# Side-chain substitutions in a nanobody designed against a Glomeromycetes kinase domain

The target, from a protein kinase domain-containing protein of Glomeromycetes, has the sequence: MQNEIKIYKVLTNIQGKYIPKLVCYGHYEGGMSFIIGTTLVGTTLGDHITEQQKTKAIEALKAIHDHGVLHNDVRKENILINDNGNVHIIDFGMASLEDLKKKRKSFNRELLELSRLLDYYTM

The starting nanobody has the sequence: QVKLEESGGGLVQAGGSLRLSCAASGSVSSISVMGWFRQAPGKEREFVADILSEIGHTYYADSVKGRFTIYRDNYKNTVYLQMNSLKPEDTAVYYCNAEDFRRNADYWGQGTQVTVSS

Predicted complex (target, then binder):
Amino acid sequence: MQNEIKIYKVLTNIQGKYIPKLVCYGHYEGGMSFIIGTTLVGTTLGDHITEQQKTKAIEALKAIHDHGVLHNDVRKENILINDNGNVHIIDFGMASLEDLKKKRKSFNRELLELSRLLDYYTM
Amino acid sequence: QVKLEESGGGLVQAGGSLRLSCAASGSVSSISVMGWFRQAPGKEREFVADILSEIGHTYYADSVKGRFTIYRDNYKNTVYLQMNSLKPEDTAVYYCNAEDFRRNADYWGQGTQVTVSS
């Protein structure tokens, strides 16, 4: 979706660090489909993650929030973690730009949802 | 019910410091976020800073970033706002706010006056 491209552009400063780099995008022949190509950044959550990996995931979402972006689809499939402990958040198809000061509740709720999700994996 | 009691307001000269306190009592175990808002005469209430109870992350309005620090007491359900390098434009009633996301409830204190003279 073209909104996702807008979100990636807003997040230019954290591409490759906390989210994938945007490589290409466009419509393809024969349909109304919109395609986004990004770099490969890791695998989805396994059965267990470390406290350090949890901290880095929360850091990643915080960085996204600091740019006024609400992810709106925080779940395990959208969190990629590699063996080096690097974390990237993917799939901004539901994401929105919001006023950080006016939407404090939404940003705080999303960060707490990620924390609770990750607690399940850090047993 | 959660009850919030602010203290620490007062009169201070520009460049000075104050520390506000907000003590929460009652059903405090479900509080998700505590924070501070302020309202100057004739203006709308505006966000100042908040802190997430579970993970300790903080956020500040741009106008106070670098001058104000929010932090909490682990045992007393008390949140503090350390206000340094105060300016006359910081003059306002400061309100403590607590949110309980599970119950979809928020709570407000009575406010404490901060006056910064030039």

The site is largely helical and mixes basic target residues (Lys62, Arg104, Lys105, Arg109, Arg116) with polar Asn108 and hydrophobic Leu111 and Leu112. Target Leu100 and Lys101 lie in an adjoining loop. All structures and binding effects described here are computational predictions, with no experimental measurement behind them. Numbering is sequential along each chain rather than by an antibody scheme. Each variant carries substitutions in the binder and is compared with the parent sequence, the best design up to that point.

1. H57E replaces a CDR2 histidine resting against target Lys62 and Leu111, and F101W enlarges a CDR3 ring touching target Lys105, Asn108, Arg109 and Leu112. The result is a large predicted loss. The variant cannot be placed reliably on the target. Charge beside Leu111 or crowding by the tryptophan could be responsible.

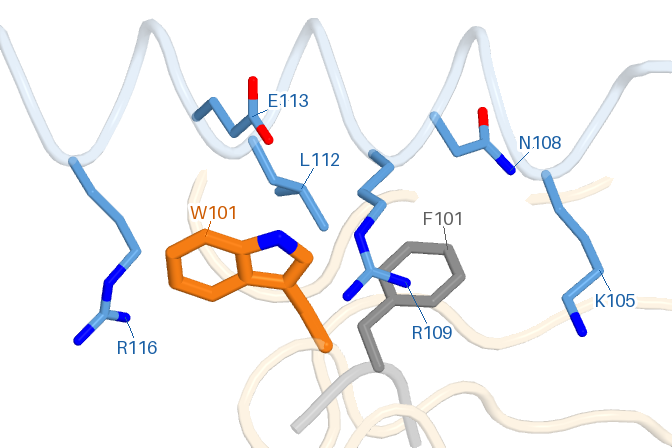
F101W is shown with target Lys105, Asn108, Arg109 and Leu112, with the old side chain gray, the new one orange and target residues blue. Throughout, dashed lines are the polar contacts of just the one model drawn; the text follows the consensus of the predictions, so the two can differ.

2. L52I alters a CDR2 residue lying against target Asn108, Leu111 and Leu112, while F101T removes the CDR3 ring. Together they give a predicted gain and are carried forward. Binder Ile52 keeps the leucine's partners, Thr101 touches only target Arg109, and binder Glu99 forms a salt bridge with that arginine. The new charge pair may offset the reduced packing.

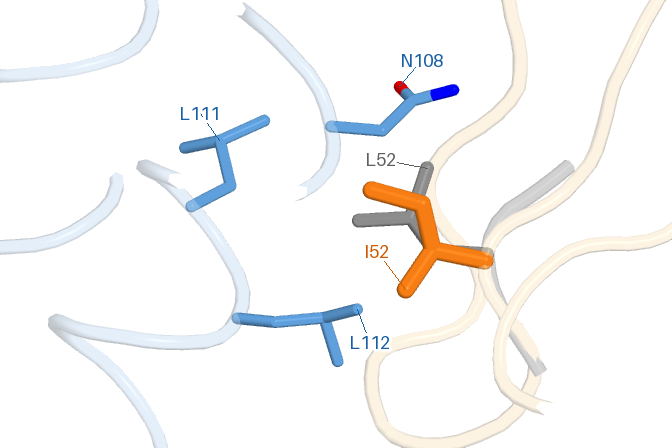
L52I is shown with target Asn108, Leu111 and Leu112.

3. S32N changes a CDR1 serine that grazes target Leu112 and Arg116, and T101F restores the ring in place of the threonine beside target Arg109. A predicted gain follows, and this becomes the parent sequence. Binder Asn32 meets target Leu112, and Phe101 covers target Asn108, Arg109 and Leu112. Binder Ile52 loses Leu112, but binder Arg102 no longer sits near the like-charged target Arg116. Fuller packing and less repulsion may both contribute.

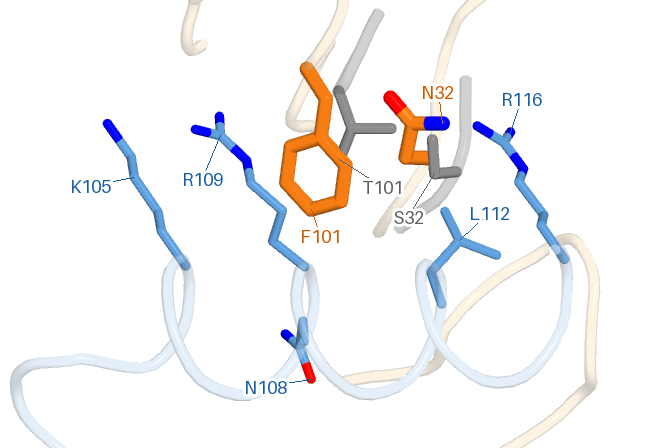
T101F and S32N are shown with target Asn108, Arg109, Leu112 and Arg116.

4. Y59F removes the hydroxyl from a CDR2 tyrosine contacting target Leu100 and Arg104, and D106Y replaces a CDR3 aspartate salt-bridged to target Lys105. The predicted loss is large. No dependable binding geometry emerges. Tyrosine cannot supply the aspartate's charge, which is one plausible cause.

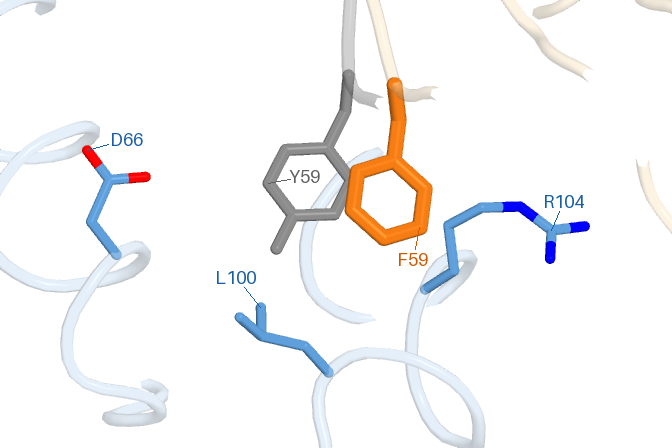
Y59F is shown with target Asp66, Leu100 and Arg104.

5. Y59F recurs beside target Leu100 and Arg104, now with D106I at the salt bridge to target Lys105. This too brings a large predicted loss, and the placement remains uncertain. An aliphatic replacement for the aspartate fares no better than an aromatic one, although the shared Y59F could account for both results.

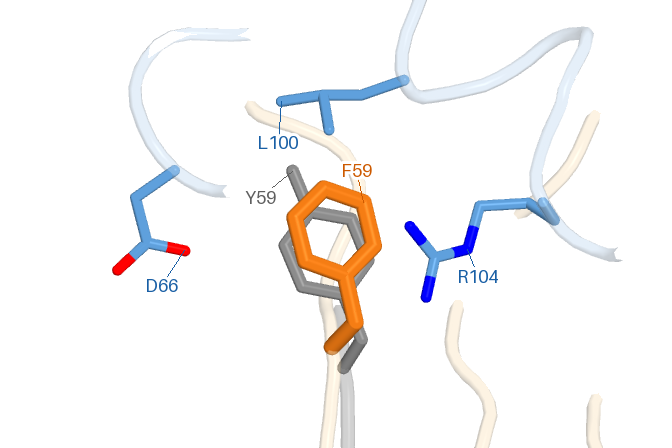
Y59F is shown beside target Asp66, Leu100 and Arg104.

6. D50G removes a CDR2 side chain that forms a salt bridge with target Arg104 and a hydrogen bond with Asn108. I52R introduces charge where isoleucine touches target Asn108 and Leu111. The pair incurs a large predicted loss, leaving no credible model of the complex. Exchanging a negative charge for a positive one probably suits this basic surface poorly.

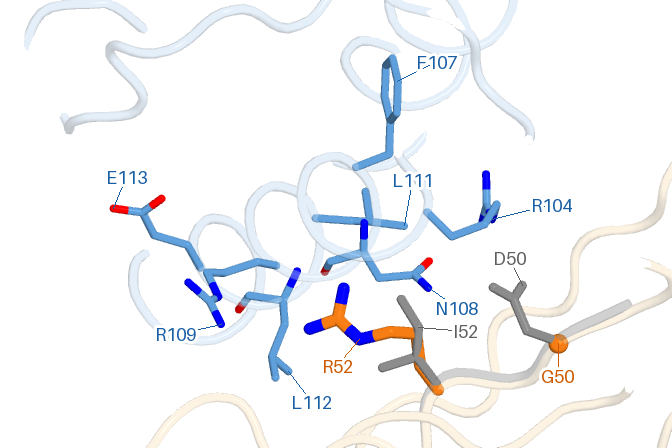
I52R and D50G are laid onto the parent's pose, with target Arg104, Asn108, Leu111 and Leu112.

7. V33P affects a CDR1 valine against target Asn108, and H57R replaces the histidine against target Lys62 and Leu111. A large predicted loss results. The binder shifts: Pro33 only brushes Asn108, while Arg57 hydrogen-bonds to it and retains Leu111. Binder Ile55 gains contacts with target Ile58 and Lys62, but binder Glu54 loses its salt bridge to target Arg116. The new contacts apparently fail to compensate for those displaced.

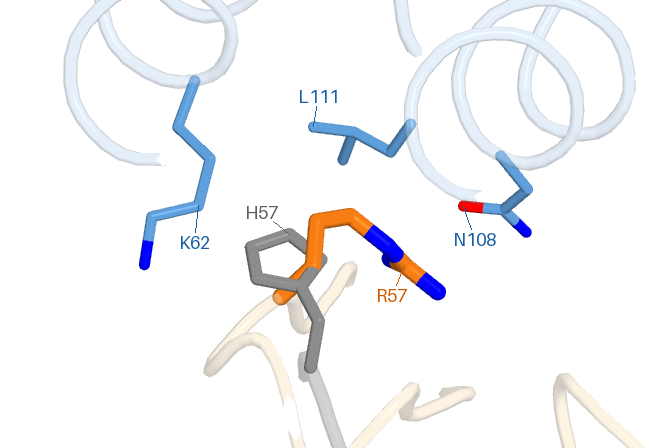
H57R is shown with target Lys62, Asn108 and Leu111.

8. I52M lengthens the side chain beside target Asn108 and Leu111, and F101D puts an acid in place of the ring on target Asn108, Arg109 and Leu112. The outcome is a predicted loss. Binder Met52 adds target Leu112, and Asp101 forms a salt bridge with target Arg116, but binder Arg102 again approaches that arginine. The bridge may not repay this repulsion and the missing ring.

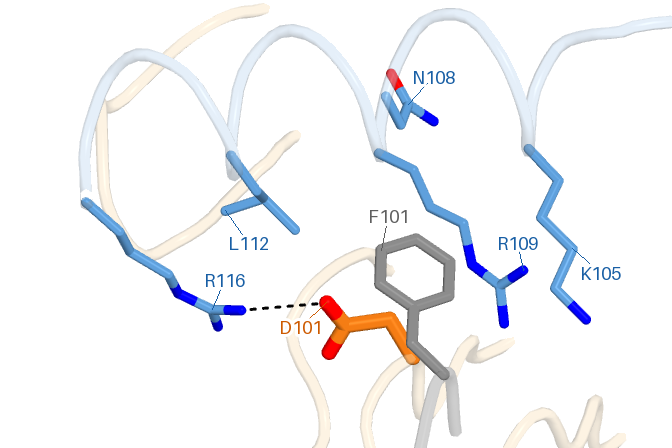
F101D is shown with target Asn108, Arg109, Leu112 and Arg116.

9. F101S shrinks the same ring, and D106L replaces the aspartate paired with target Lys105. The variant shows a large predicted loss. Binder Ser101 scarcely reaches target Arg109 and Leu112, and Leu106 has no stable partner. Since a small threonine at 101 was compatible with a gain, the missing salt bridge may matter more.

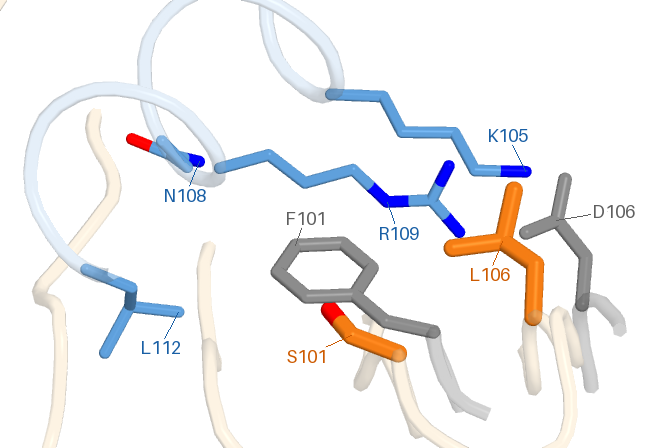
F101S and D106L are shown with target Lys105, Asn108, Arg109 and Leu112.

10. D50S shortens and neutralizes the partner of target Arg104 and Asn108, while Y59F again alters the ring on target Leu100 and Arg104. Here the predicted loss is large. Binder Ser50 makes no lasting contact, and Phe59 lies against target Leu111 instead. Neither residue now engages Arg104, a likely source of the loss.

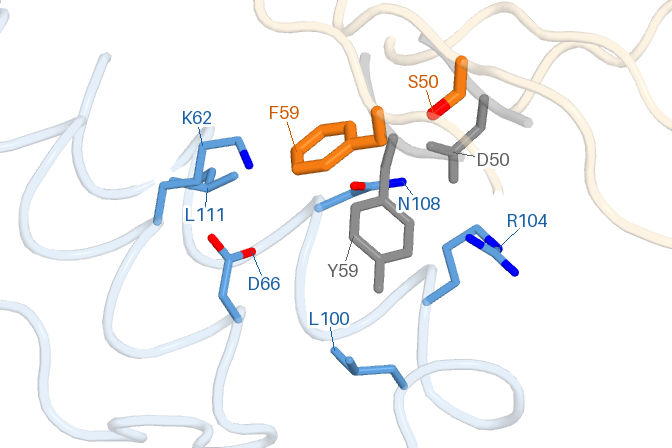
Y59F and D50S are shown with target Leu100, Arg104, Asn108 and Leu111.

11. Y59E places an acid where tyrosine touches target Leu100 and Arg104, and E99P replaces a CDR3 glutamate resting on target Lys105. These yield a predicted gain, and both enter the parent sequence. Binder Glu59 keeps contact with Arg104 and forms a salt bridge with target Lys101, despite the nearby negative charge of target Asp66. That lysine also gains a backbone hydrogen bond with binder Tyr60 and a salt bridge with binder Asp62. Binder Pro99 retains Lys105, and Ile52 regains target Leu112. The network around Lys101 is a plausible explanation, though proline may also help by stiffening CDR3.

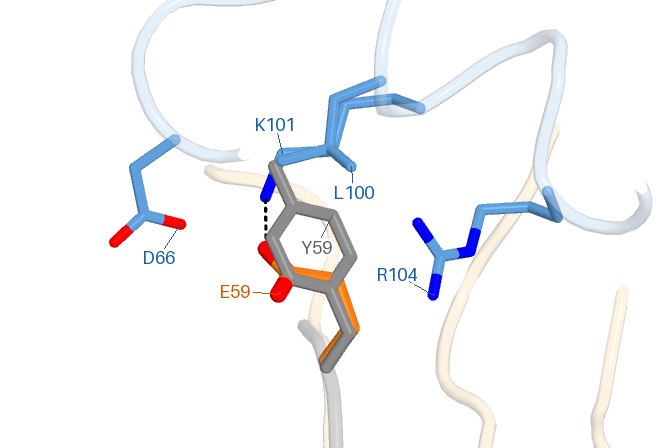
Y59E is shown with target Asp66, Leu100, Lys101 and Arg104.

12. V33F enlarges the valine against target Asn108, and D106N converts the aspartate bridging to target Lys105 into its amide. There is a large predicted loss, with no well-defined docking position. The ring may crowd Asn108, while asparagine preserves the aspartate's shape without its charge.

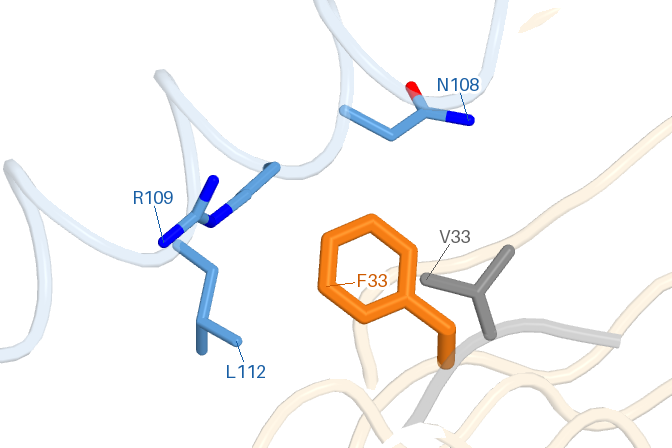
V33F is shown with target Asn108, Arg109 and Leu112.

13. E59W replaces the glutamate contacting target Lys101 and Arg104, and D106E lengthens the acid paired with target Lys105. The combination produces a large predicted loss. Binder Glu106 keeps its salt bridge, and Trp59 spreads over target His65, Asp66, Leu100 and Arg104. However, the bonds from binder residues 59, 60 and 62 to target Lys101 disappear, suggesting that broader packing cannot replace this network.

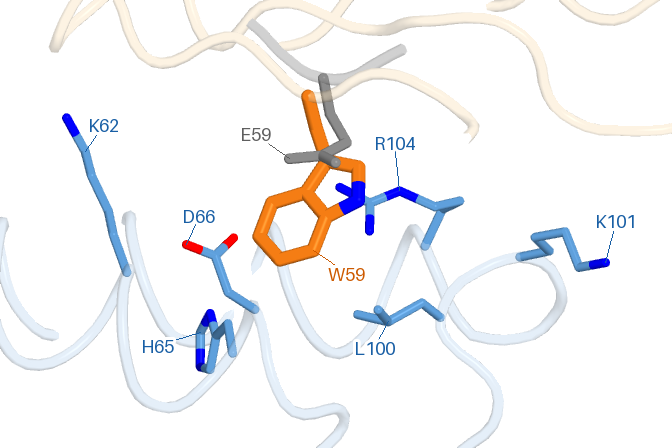
E59W is shown with target His65, Asp66, Leu100, Lys101 and Arg104.

14. D50L makes the partner of target Arg104 and Asn108 hydrophobic, and I52L restores the original residue against target Asn108, Leu111 and Leu112. A large predicted loss ensues, and the binder's position is unresolved. Leucine at 52 made those contacts in the starting design, so the missing carboxylate is the likelier cause.

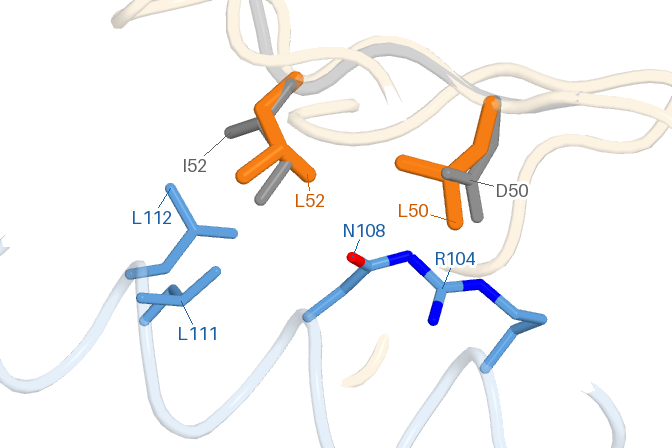
I52L and D50L are laid onto the parent's pose, with target Arg104, Asn108, Leu111 and Leu112.

15. V33K introduces a positive charge against target Asn108, and D50E extends the acid bonded to target Arg104 and Asn108. Again the predicted loss is large, and no trustworthy arrangement is found. The lysine may be repelled by the basic helix, or glutamate may be too long to reproduce the aspartate's bonds.

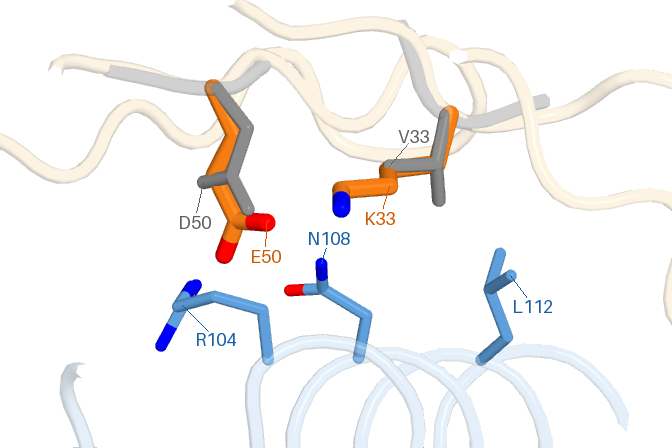
V33K and D50E are laid onto the parent's pose, with target Arg104, Asn108 and Leu112.

16. N32S reverts the residue touching target Leu112, and I52S shrinks the one against target Asn108, Leu111 and Leu112. They lead to a large predicted loss, without a convincing bound structure. Serine at 32 was present in earlier parents, which points toward the loss of hydrophobic bulk at 52.

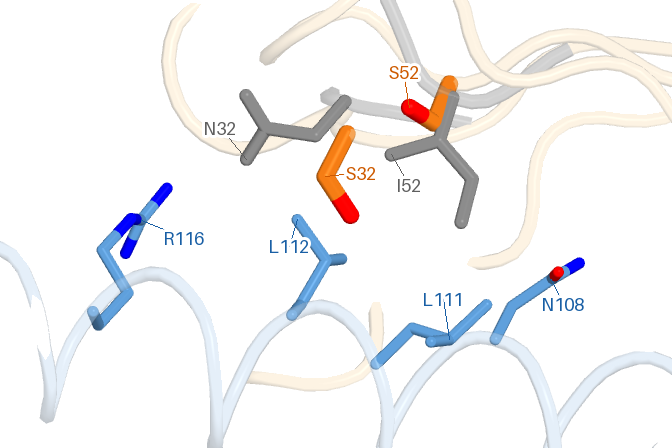
I52S and N32S are laid onto the parent's pose, with target Asn108, Leu111, Leu112 and Arg116.

Variant 11 is the best design overall, carrying S32N, L52I, Y59E and E99P. It represents a large predicted gain over the start, although its interface is modelled with only moderate confidence.

Its sequence is: QVKLEESGGGLVQAGGSLRLSCAASGSVSSINVMGWFRQAPGKEREFVADIISEIGHTEYADSVKGRFTIYRDNYKNTVYLQMNSLKPEDTAVYYCNAPDFRRNADYWGQGTQVTVSS

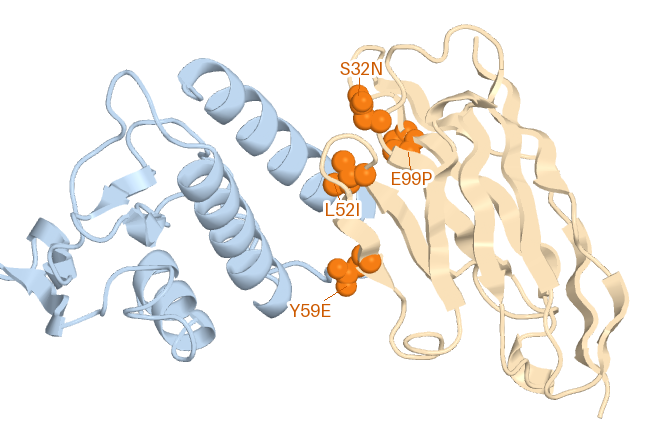
The final complex is shown with the target pale blue, the binder pale orange and side chains differing from the start as orange spheres.

Because substitutions were made in pairs, preferences at single positions remain inferences. The predictions favor a binder that meets the target's basic residues with acids: Asp50 at target Arg104 and Asn108, Glu59 and Asp62 at target Lys101, Asp106 at target Lys105, and Glu54 at target Arg116. Every variant altering binder Asp50 or Asp106 shows a large predicted loss, even with glutamate.

Among these charge pairs, the predictions favor close packing on the helix. Binder position 52 suits an aliphatic side chain such as isoleucine against target Leu111 and Leu112. Phenylalanine at 101 covers target Arg109 and Leu112, though threonine is tolerated. Binder Asn32, Val33, Phe47, His57 and Pro99 complete the packing. The predictions argue against neutralizing the acids, adding positive charge at 33, 52 or 57, shrinking 52 to serine, and placing bulkier rings at 33, 59 or 101.